Biochemist: The target is a response regulator from Rhodospirillales, possibly just one domain of it, and the binder is a 93-residue minibinder.

Target: MKLLVVEDDPLIGPAVKAVLENAGYTVVGPLRDANKAARLGARERPDLALVDVYLAGGETGLTLARRLWEDNRIPSLLLTGFDHHGEAARDFAIGLLRKPVMPDALVDAIGAVGELLGGLRPSYIPPSLELFRSQAALAEMTAEPAGAHRAHSA

Starting binder: MKKLSKEELKELFSRYNNKEFREKLKESPKKGYNYLEKRVKEYKKLMELYKDNPIYYEYAKEARDEVIALIGYFKYAEKHGILDKFVDYLLKI

Here is the predicted structure of the unmutated complex.
């Protein structure tokens, strides 16, 4: 699974990259600039973006996650602080992961999202992870209609 | 109660964590790690200082928790035999 990491903290970004690569993921980033992240998202076609809500001194991470989804159908997992609500992001993000993001919780969260994106029910959802999309909601894009009545109905 | 701006929160975290940590880390991985443990103690003092200001207390606690997370990443890197790669990543501009 190919991950885009968007985090402007000069220590947390590289730390996250090191852990995710050790867990077997391909990592694009860390990127600090939302416009560069959107361009590389379009070019590199990551399966999932990890996006810090607070970029460049503002909440541009929400705008970036919306762009990634609307323009390129790249789902985002948002990294959020204690006092932040994810309600605005439910329409375009797959979920949020509450800070502090510990390495084991990070690996578990990416695993859960990867199962969800693969059409499976997540086997474990760490307490810091909130998913906005159900397996059923994601499956609607690829599932044939229930009661399609194929060979029996013809 | 006044909420800190994102710039104030980032400065609080960065001022106590990023620049000085990188300088110690360049000396050795052990000095970098020891710096992080010292920073946790300093943030605990800030939490005590702000105990009667819930907003500042919560931001000091959040900054402490981010340093604790970075300690966790350091321990993960050591445990998994990727400490040199991890340090190289942290020092890369």
């Amino acid at each position: 699974m190919k991950l885009l990491v968007v985090e402007d903290d000069p220590l947390i970004g590289p730390a996250v990259k090191a852990v995710l690569e050790n867990a077997g993921y391909t990592v694009v980033g860390p990127l600090r600039d939302a416009n560069k992240a959107a361009r590389l998202g379009a070019r590199e076609r990551p399966d999932l973006a990890l996006v810090d809500v607070y970029l460049a001194g503002g909440e541009t991470g929400l705008t970036l996650a919306r762009r990634l989804w609307e323009d390129n159908r790249i789902p985002s997992l948002l990294l959020t602080g204690f006092d932040h609500h994810g309600e605005a992001a439910r329409d375009f993000a797959i979920g949020l992961l509450r800070k502090p993001v510990m390495p084991d919780a990070l690996v578990d969260a990416i695993g859960a999202v990867g199962e969800l994106l693969g059409g499976l029910r997540p086997s474990y959802i760490p307490p810091s992870l909130e998913l906005f999309r159900s397996q059923a909601a994601l499956a609607e894009m690829t599932a044939e209609p229930a009661g399609a009545h194929r060979a029996h109905s013809a | 109660m006044k909420k800190l701006s994102k710039e104030e929160l980032k400065e609080l975290f960065s001022r106590y964590n990023n620049k000085e940590f990188r300088e110690k880390l360049k000396e050795s991985p052990k000095k970098g790690y020891n710096y992080l443990e010292k920073r946790v103690k300093e943030y605990k003092k800030l939490m005590e200082l702000y105990k009667d200001n819930p907003i500042y207390y919560e931001y000091a606690k959040e900054a402490r928790d981010e340093v604790i997370a970075l300690i966790g990443y350091f321990k993960y890197a050591e445990k998994h035999g990727i400490l040199d790669k991890f340090v190289d990543y942290l020092l890369k501009i």

Where do they meet?

Structural biologist: On a largely hydrophobic patch of the target, formed by the helix from Leu11 to Asn22 and the stretch from Pro100 to Pro103. The binder covers it mainly with helices 3 and 4. Every structure and binding outcome here is computed, not measured.

Biochemist: Call the best design so far the template. In the first round, would Y73V, Y76L and Y89R make it bind any differently?

Structural biologist: Yes, far more weakly, by prediction. On helix 3, Tyr73 lies against a cluster of hydrophobic target residues and hydrogen-bonds to the target's Val101 backbone. Valine reaches only part of that cluster and makes no such bond. Leu76 gives up the target's Val19 and Asn22. On helix 4, Arg89 pairs with the target's Glu21 but sits near its positive Lys17. Any of these could contribute, and the template stays.

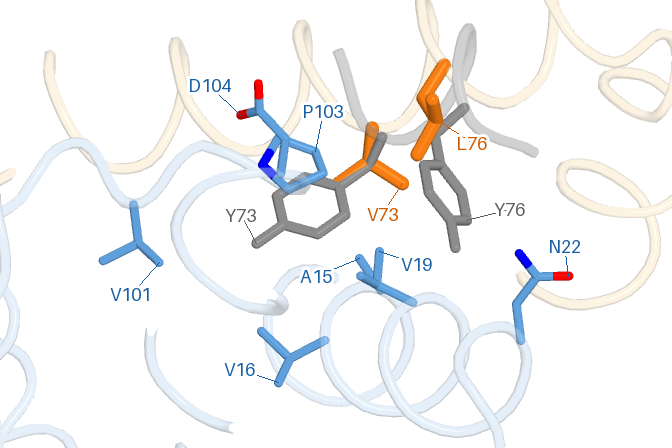
Y73V and Y76L by the target's Val19, Asn22, Val101 and Pro103, with old side chains gray, new ones orange and target residues blue. These views use one predicted model apiece and draw its polar contacts as dashes; the description keeps to bonds found in a majority of the models.

Biochemist: Is binding worse or better with N17M, E58D and Y73M?

Structural biologist: Better, as modelled, so this becomes the template. Met73 loses the backbone hydrogen bond but keeps most of tyrosine's hydrophobic partners, perhaps because a flexible chain fits among them well. Positions 17 and 58 shed faint contacts, while the binder's Ile68 gains the target's Pro100 and Met102, and Glu62 gains its Phe82. No single change can take the credit.

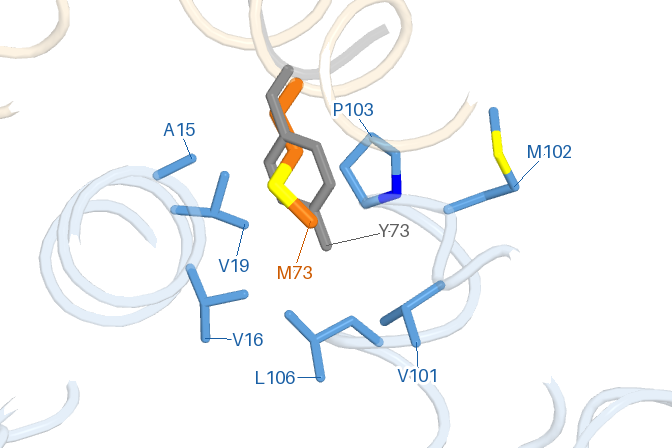
Y73M among the target's Ala15, Val16, Val19, Val101 and Pro103.

Biochemist: Rate I55T, A63R and F86L: does the set help, hurt or do neither?

Structural biologist: It hurts predicted binding badly, and no reliable complex emerges. Phe86, on helix 4, rests on the target's Ala15 in the template, while positions 55 and 63 have no lasting target contact. The contacts don't explain so large a loss.

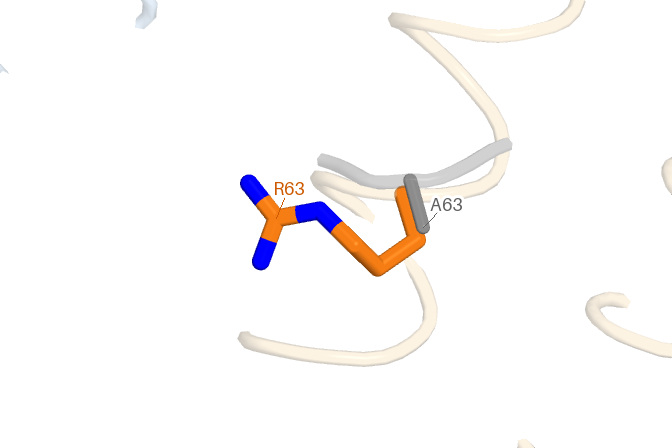
A63R laid onto the template's pose, with no target residue near enough to draw.

Biochemist: Is the K10Q, I82L and Y89F variant an improvement or a regression?

Structural biologist: A large predicted regression, with no dependable pose. Gln10 removes a positive charge near the target's Lys99, which looks harmless. Leu82 reshapes a side chain touching the target's Asn22, and Phe89 lacks the hydroxyl that bonds to its Glu21. Either might matter.

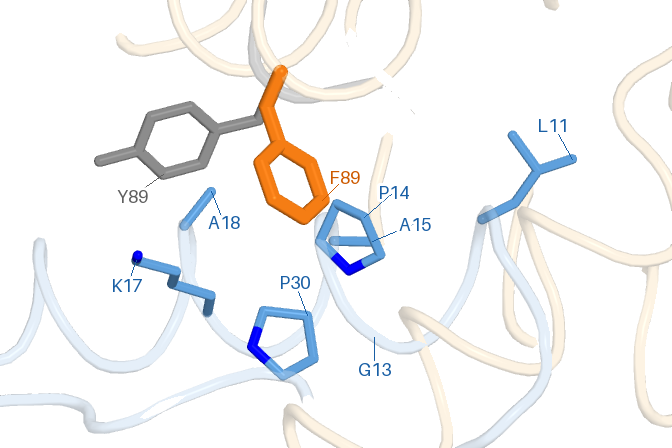
Y89F laid onto the template's pose, near the target's Pro14, Lys17 and Ala18.

Biochemist: Characterise the outcome of E62R and I68V.

Structural biologist: Severely impaired binding in the model. Both sit on helix 3. Position 62 moves from the target's Phe82 to its Tyr54, and the shorter Val68 keeps the target's Pro100 but loses Met102. The whole binder shifts too, so blame is hard to assign.

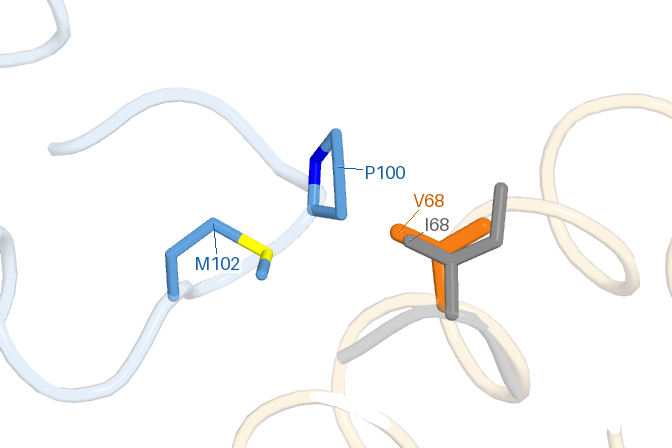
I68V beside the target's Pro100 and Met102.

Biochemist: Are D65T, A69L and F86Y harmful or helpful?

Structural biologist: Very harmful, the prediction suggests. Thr65 and Tyr86 keep their old partners. On helix 3, Ala69 nestles against the target's Pro100 and Val101, whereas leucine meets its Ile12 and Met102 instead. There may be room for only a small side chain against that loop.

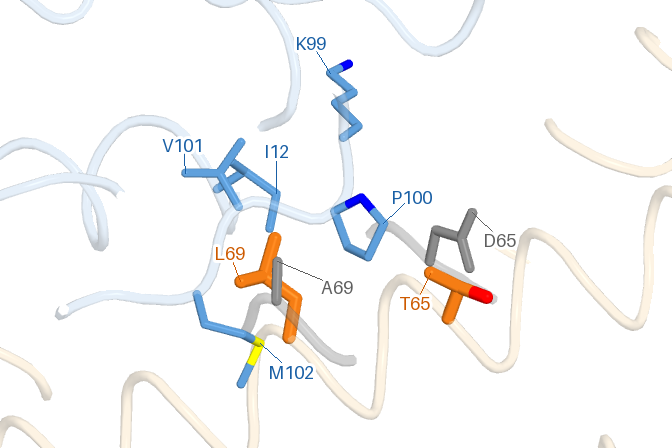
A69L and D65T by the target's Ile12, Pro100, Val101 and Met102.

Biochemist: Would F21H, A69L and H80Q alter binding?

Structural biologist: Yes, it is expected to be much weaker, and the binder finds no convincing placement. His21 puts a more polar ring where helix 1 meets the target's Leu11, while the replaced His80 only grazes its Asn22. Leu69 is again a suspect, though again not alone.

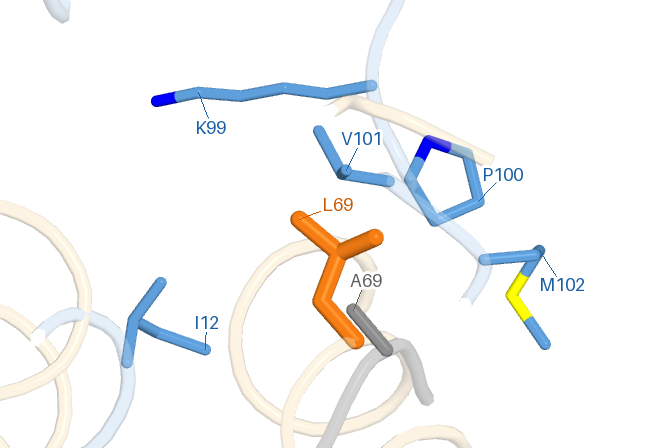
A69L laid onto the template's pose, near the target's Ile12, Pro100 and Val101.

Biochemist: Is binding worse or better with M73R and L90E?

Structural biologist: Far worse, as computed, with no trustworthy pose. Met73 occupies the hydrophobic centre of the site, and Leu90 on helix 4 covers the target's Leu11, Pro14 and Ala15. Burying charges there would probably cost them their water with little in return.

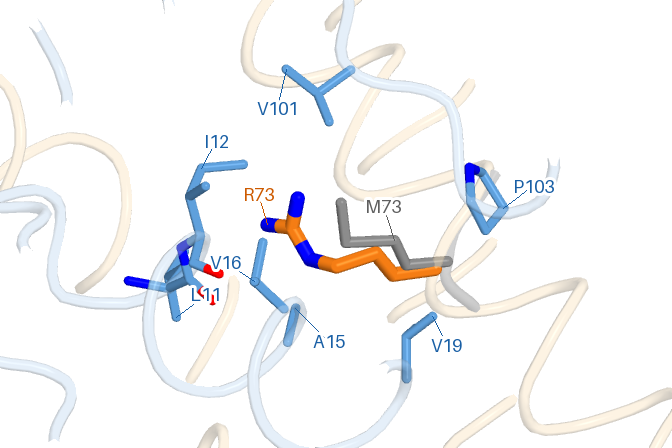
M73R laid onto the template's pose, among the target's Ala15, Val16, Val19 and Val101.

Biochemist: How do you rate N18F, I82L and L90A?

Structural biologist: They hurt predicted binding, plainly but less drastically. Phe18 on helix 1 adds the target's Pro10 to its Leu11 contact, and Leu82 still meets the target's Asn22. Ala90, however, hardly reaches the patch that leucine covers, and Met73 loses the target's Val19 and Val101. Thinner hydrophobic packing is a plausible cause.

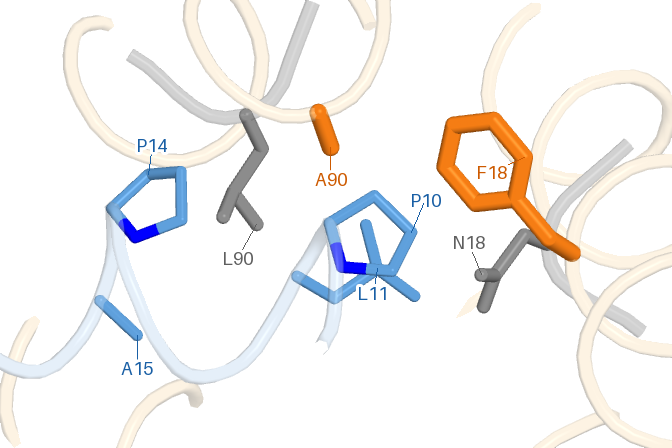
N18F and L90A by the target's Pro10, Leu11, Pro14 and Ala15.

Biochemist: Is M73F with I93D an improvement or a regression?

Structural biologist: Neither; it is predicted to perform on par, so the template stays. Phe73 fills much the same space as methionine, trading the target's Val101 for Leu106. At the binder's tail, Asp93 lets go of the target's Pro10 and Pro14, which suggests that contact is dispensable.

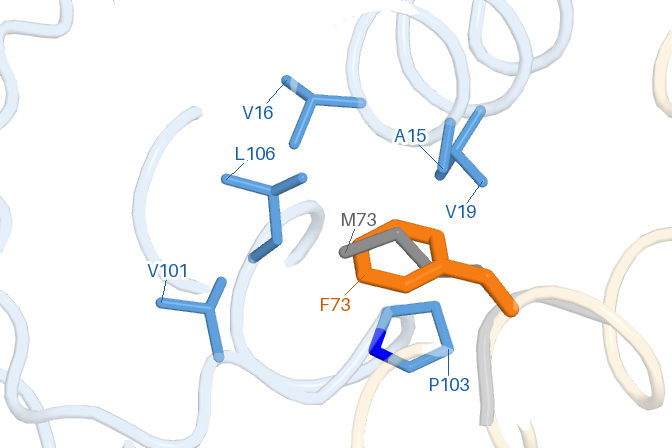
M73F among the target's Val16, Val19, Val101, Pro103 and Leu106.

Biochemist: Characterise the outcome of E62M and L70F.

Structural biologist: Greatly impaired binding, by prediction, although both helix 3 residues gain partners. Met62 adds the target's Tyr54, and Phe70 adds its Ala15 to Leu11 and Ile12. Meanwhile the binder's Lys85 loses its salt bridge to the target's Glu21, and Tyr89 leaves the target's Lys17. Extra bulk may unsettle helix 4.

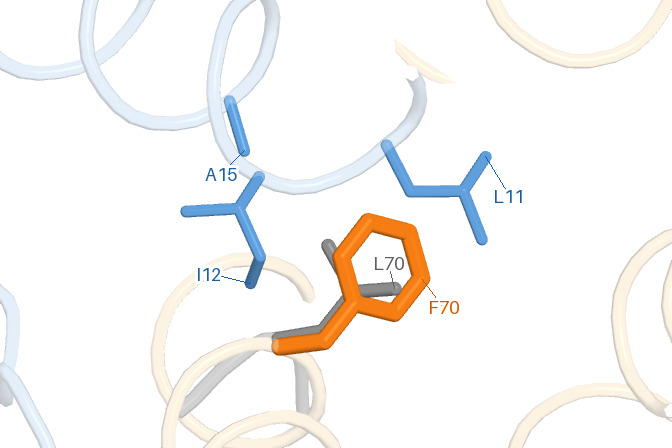
L70F against the target's Leu11, Ile12 and Ala15.

Biochemist: Are N18A and I93G harmful or helpful?

Structural biologist: Helpful, according to the model, and both enter the template. Ala18 touches the target's Pro10 as well as Leu11, and a methyl group may suit those nonpolar neighbours better than an amide. Gly93 merely brushes the target's Pro10 and Pro14, where isoleucine sits firmly. The two effects can't be separated.

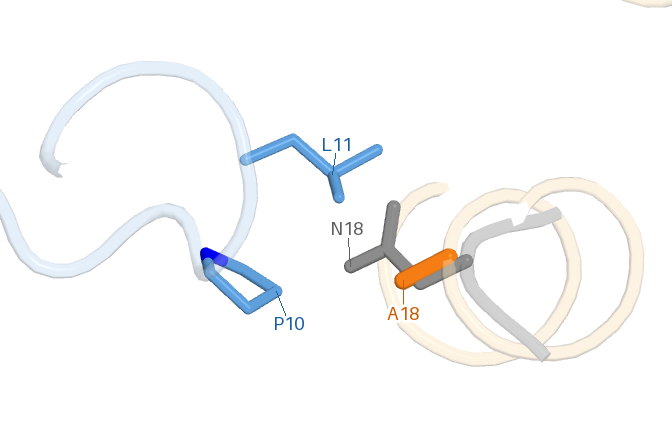
N18A beside the target's Pro10 and Leu11.

Biochemist: Would S14Q, E66V and F86L make the template bind any differently?

Structural biologist: Yes, more strongly, as predicted, and all three are carried forward. On helix 3, Glu66 forms a salt bridge with the target's Lys99 but lies near its Asp9 and Asp52. Valine sheds both attraction and repulsion, resting on the target's Asp9 and Ile12, which may be a net gain. Gln14 still only skims the target, and Leu86 keeps the target's Ala15. So F86L, part of an earlier losing set, is tolerated here.

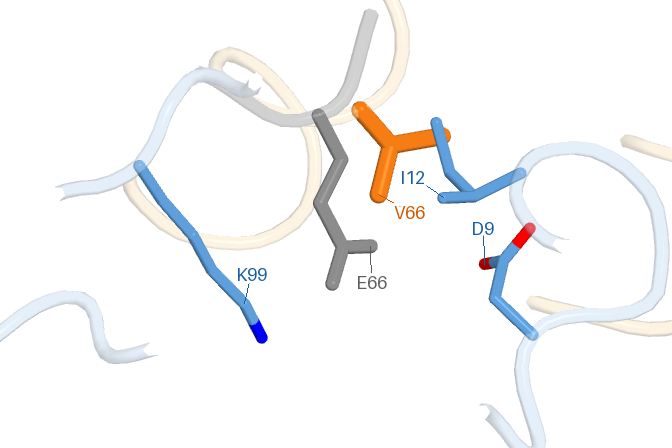
E66V by the target's Asp9, Ile12 and Lys99.

Biochemist: Is binding worse or better with F21L, V66T and M73Y?

Structural biologist: Neither; computed binding is about unchanged, and the template stays. Leu21 keeps the target's Leu11, and Thr66 keeps its Ile12 but not Asp9. Tyr73 restores the bond to the target's Val101 backbone, while Tyr76 loses its bond to the target's Asn22. Gains and losses may cancel.

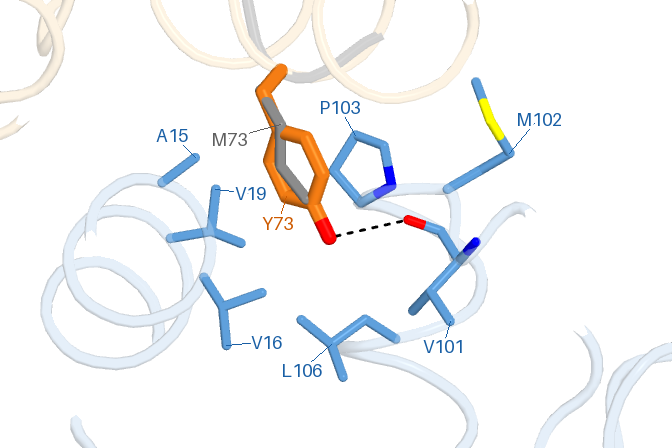
M73Y among the target's Ala15, Val16, Val19, Val101 and Pro103.

Biochemist: Rate V66I, A69I and M73Q.

Structural biologist: They hurt heavily in the prediction, leaving no credible pose. Ile66 is a modest enlargement, but Ile69 adds bulk where alanine meets the target's Val101, and Gln73 brings an amide into the hydrophobic centre. Those two echo earlier losses, though neither is isolated.

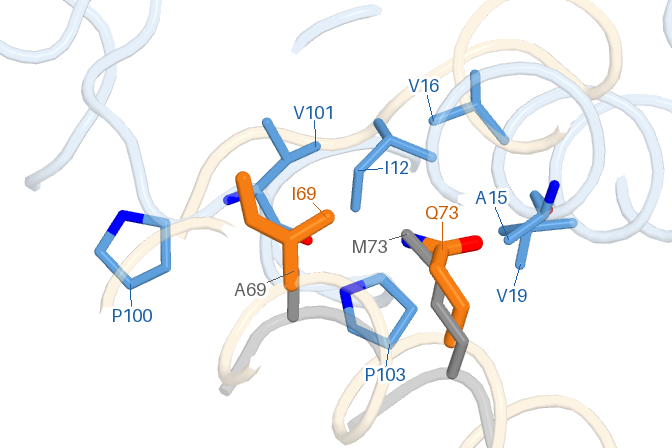
M73Q and A69I laid onto the template's pose, near the target's Ile12, Val19, Pro100 and Val101.

Biochemist: Which design comes out best overall?

Structural biologist: The template from round 13, carrying S14Q, N17M, N18A, E58D, E66V, Y73M, F86L and I93G. It is predicted to bind far better than the start, with a confidently modelled interface.

Its sequence: MKKLSKEELKELFQRYMAKEFREKLKESPKKGYNYLEKRVKEYKKLMELYKDNPIYYDYAKEARDVVIALIGMFKYAEKHGILDKLVDYLLKG

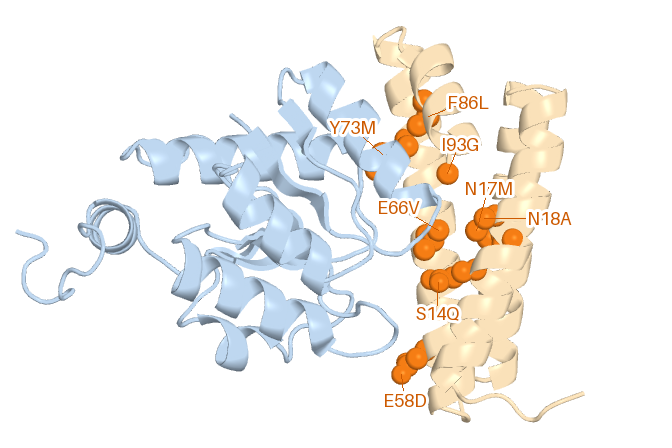
The whole final complex, with the target pale blue, the binder pale orange and side chains that differ from the start as orange spheres.

Biochemist: So what does this target want from a binder?

Structural biologist: The predictions favor a closely fitted hydrophobic centre on helix 3, although grouped changes make each preference an inference. Position 73 suits methionine, phenylalanine or tyrosine, reaching the target's Ala15, Val19 and Pro103. Around it, they favor small Ala69 and aliphatic Ile68 against the target's Pro100 to Met102 loop, with Leu70 and an uncharged valine or threonine at 66 against its Ile12. The target's Leu11 is best covered by nonpolar binder residues: Ala18, Leu90, and phenylalanine or leucine at 21. At the polar rim, they favor keeping Tyr76 and Ile82 by the target's Asn22, and Lys85 and Tyr89 paired with its Glu21.

They disfavor sets that enlarge binder positions 69 or 70, put valine, glutamine or arginine at 73, shorten or charge 90, or replace Glu62 or Tyr89. Added contacts alone are no sign of better predicted binding.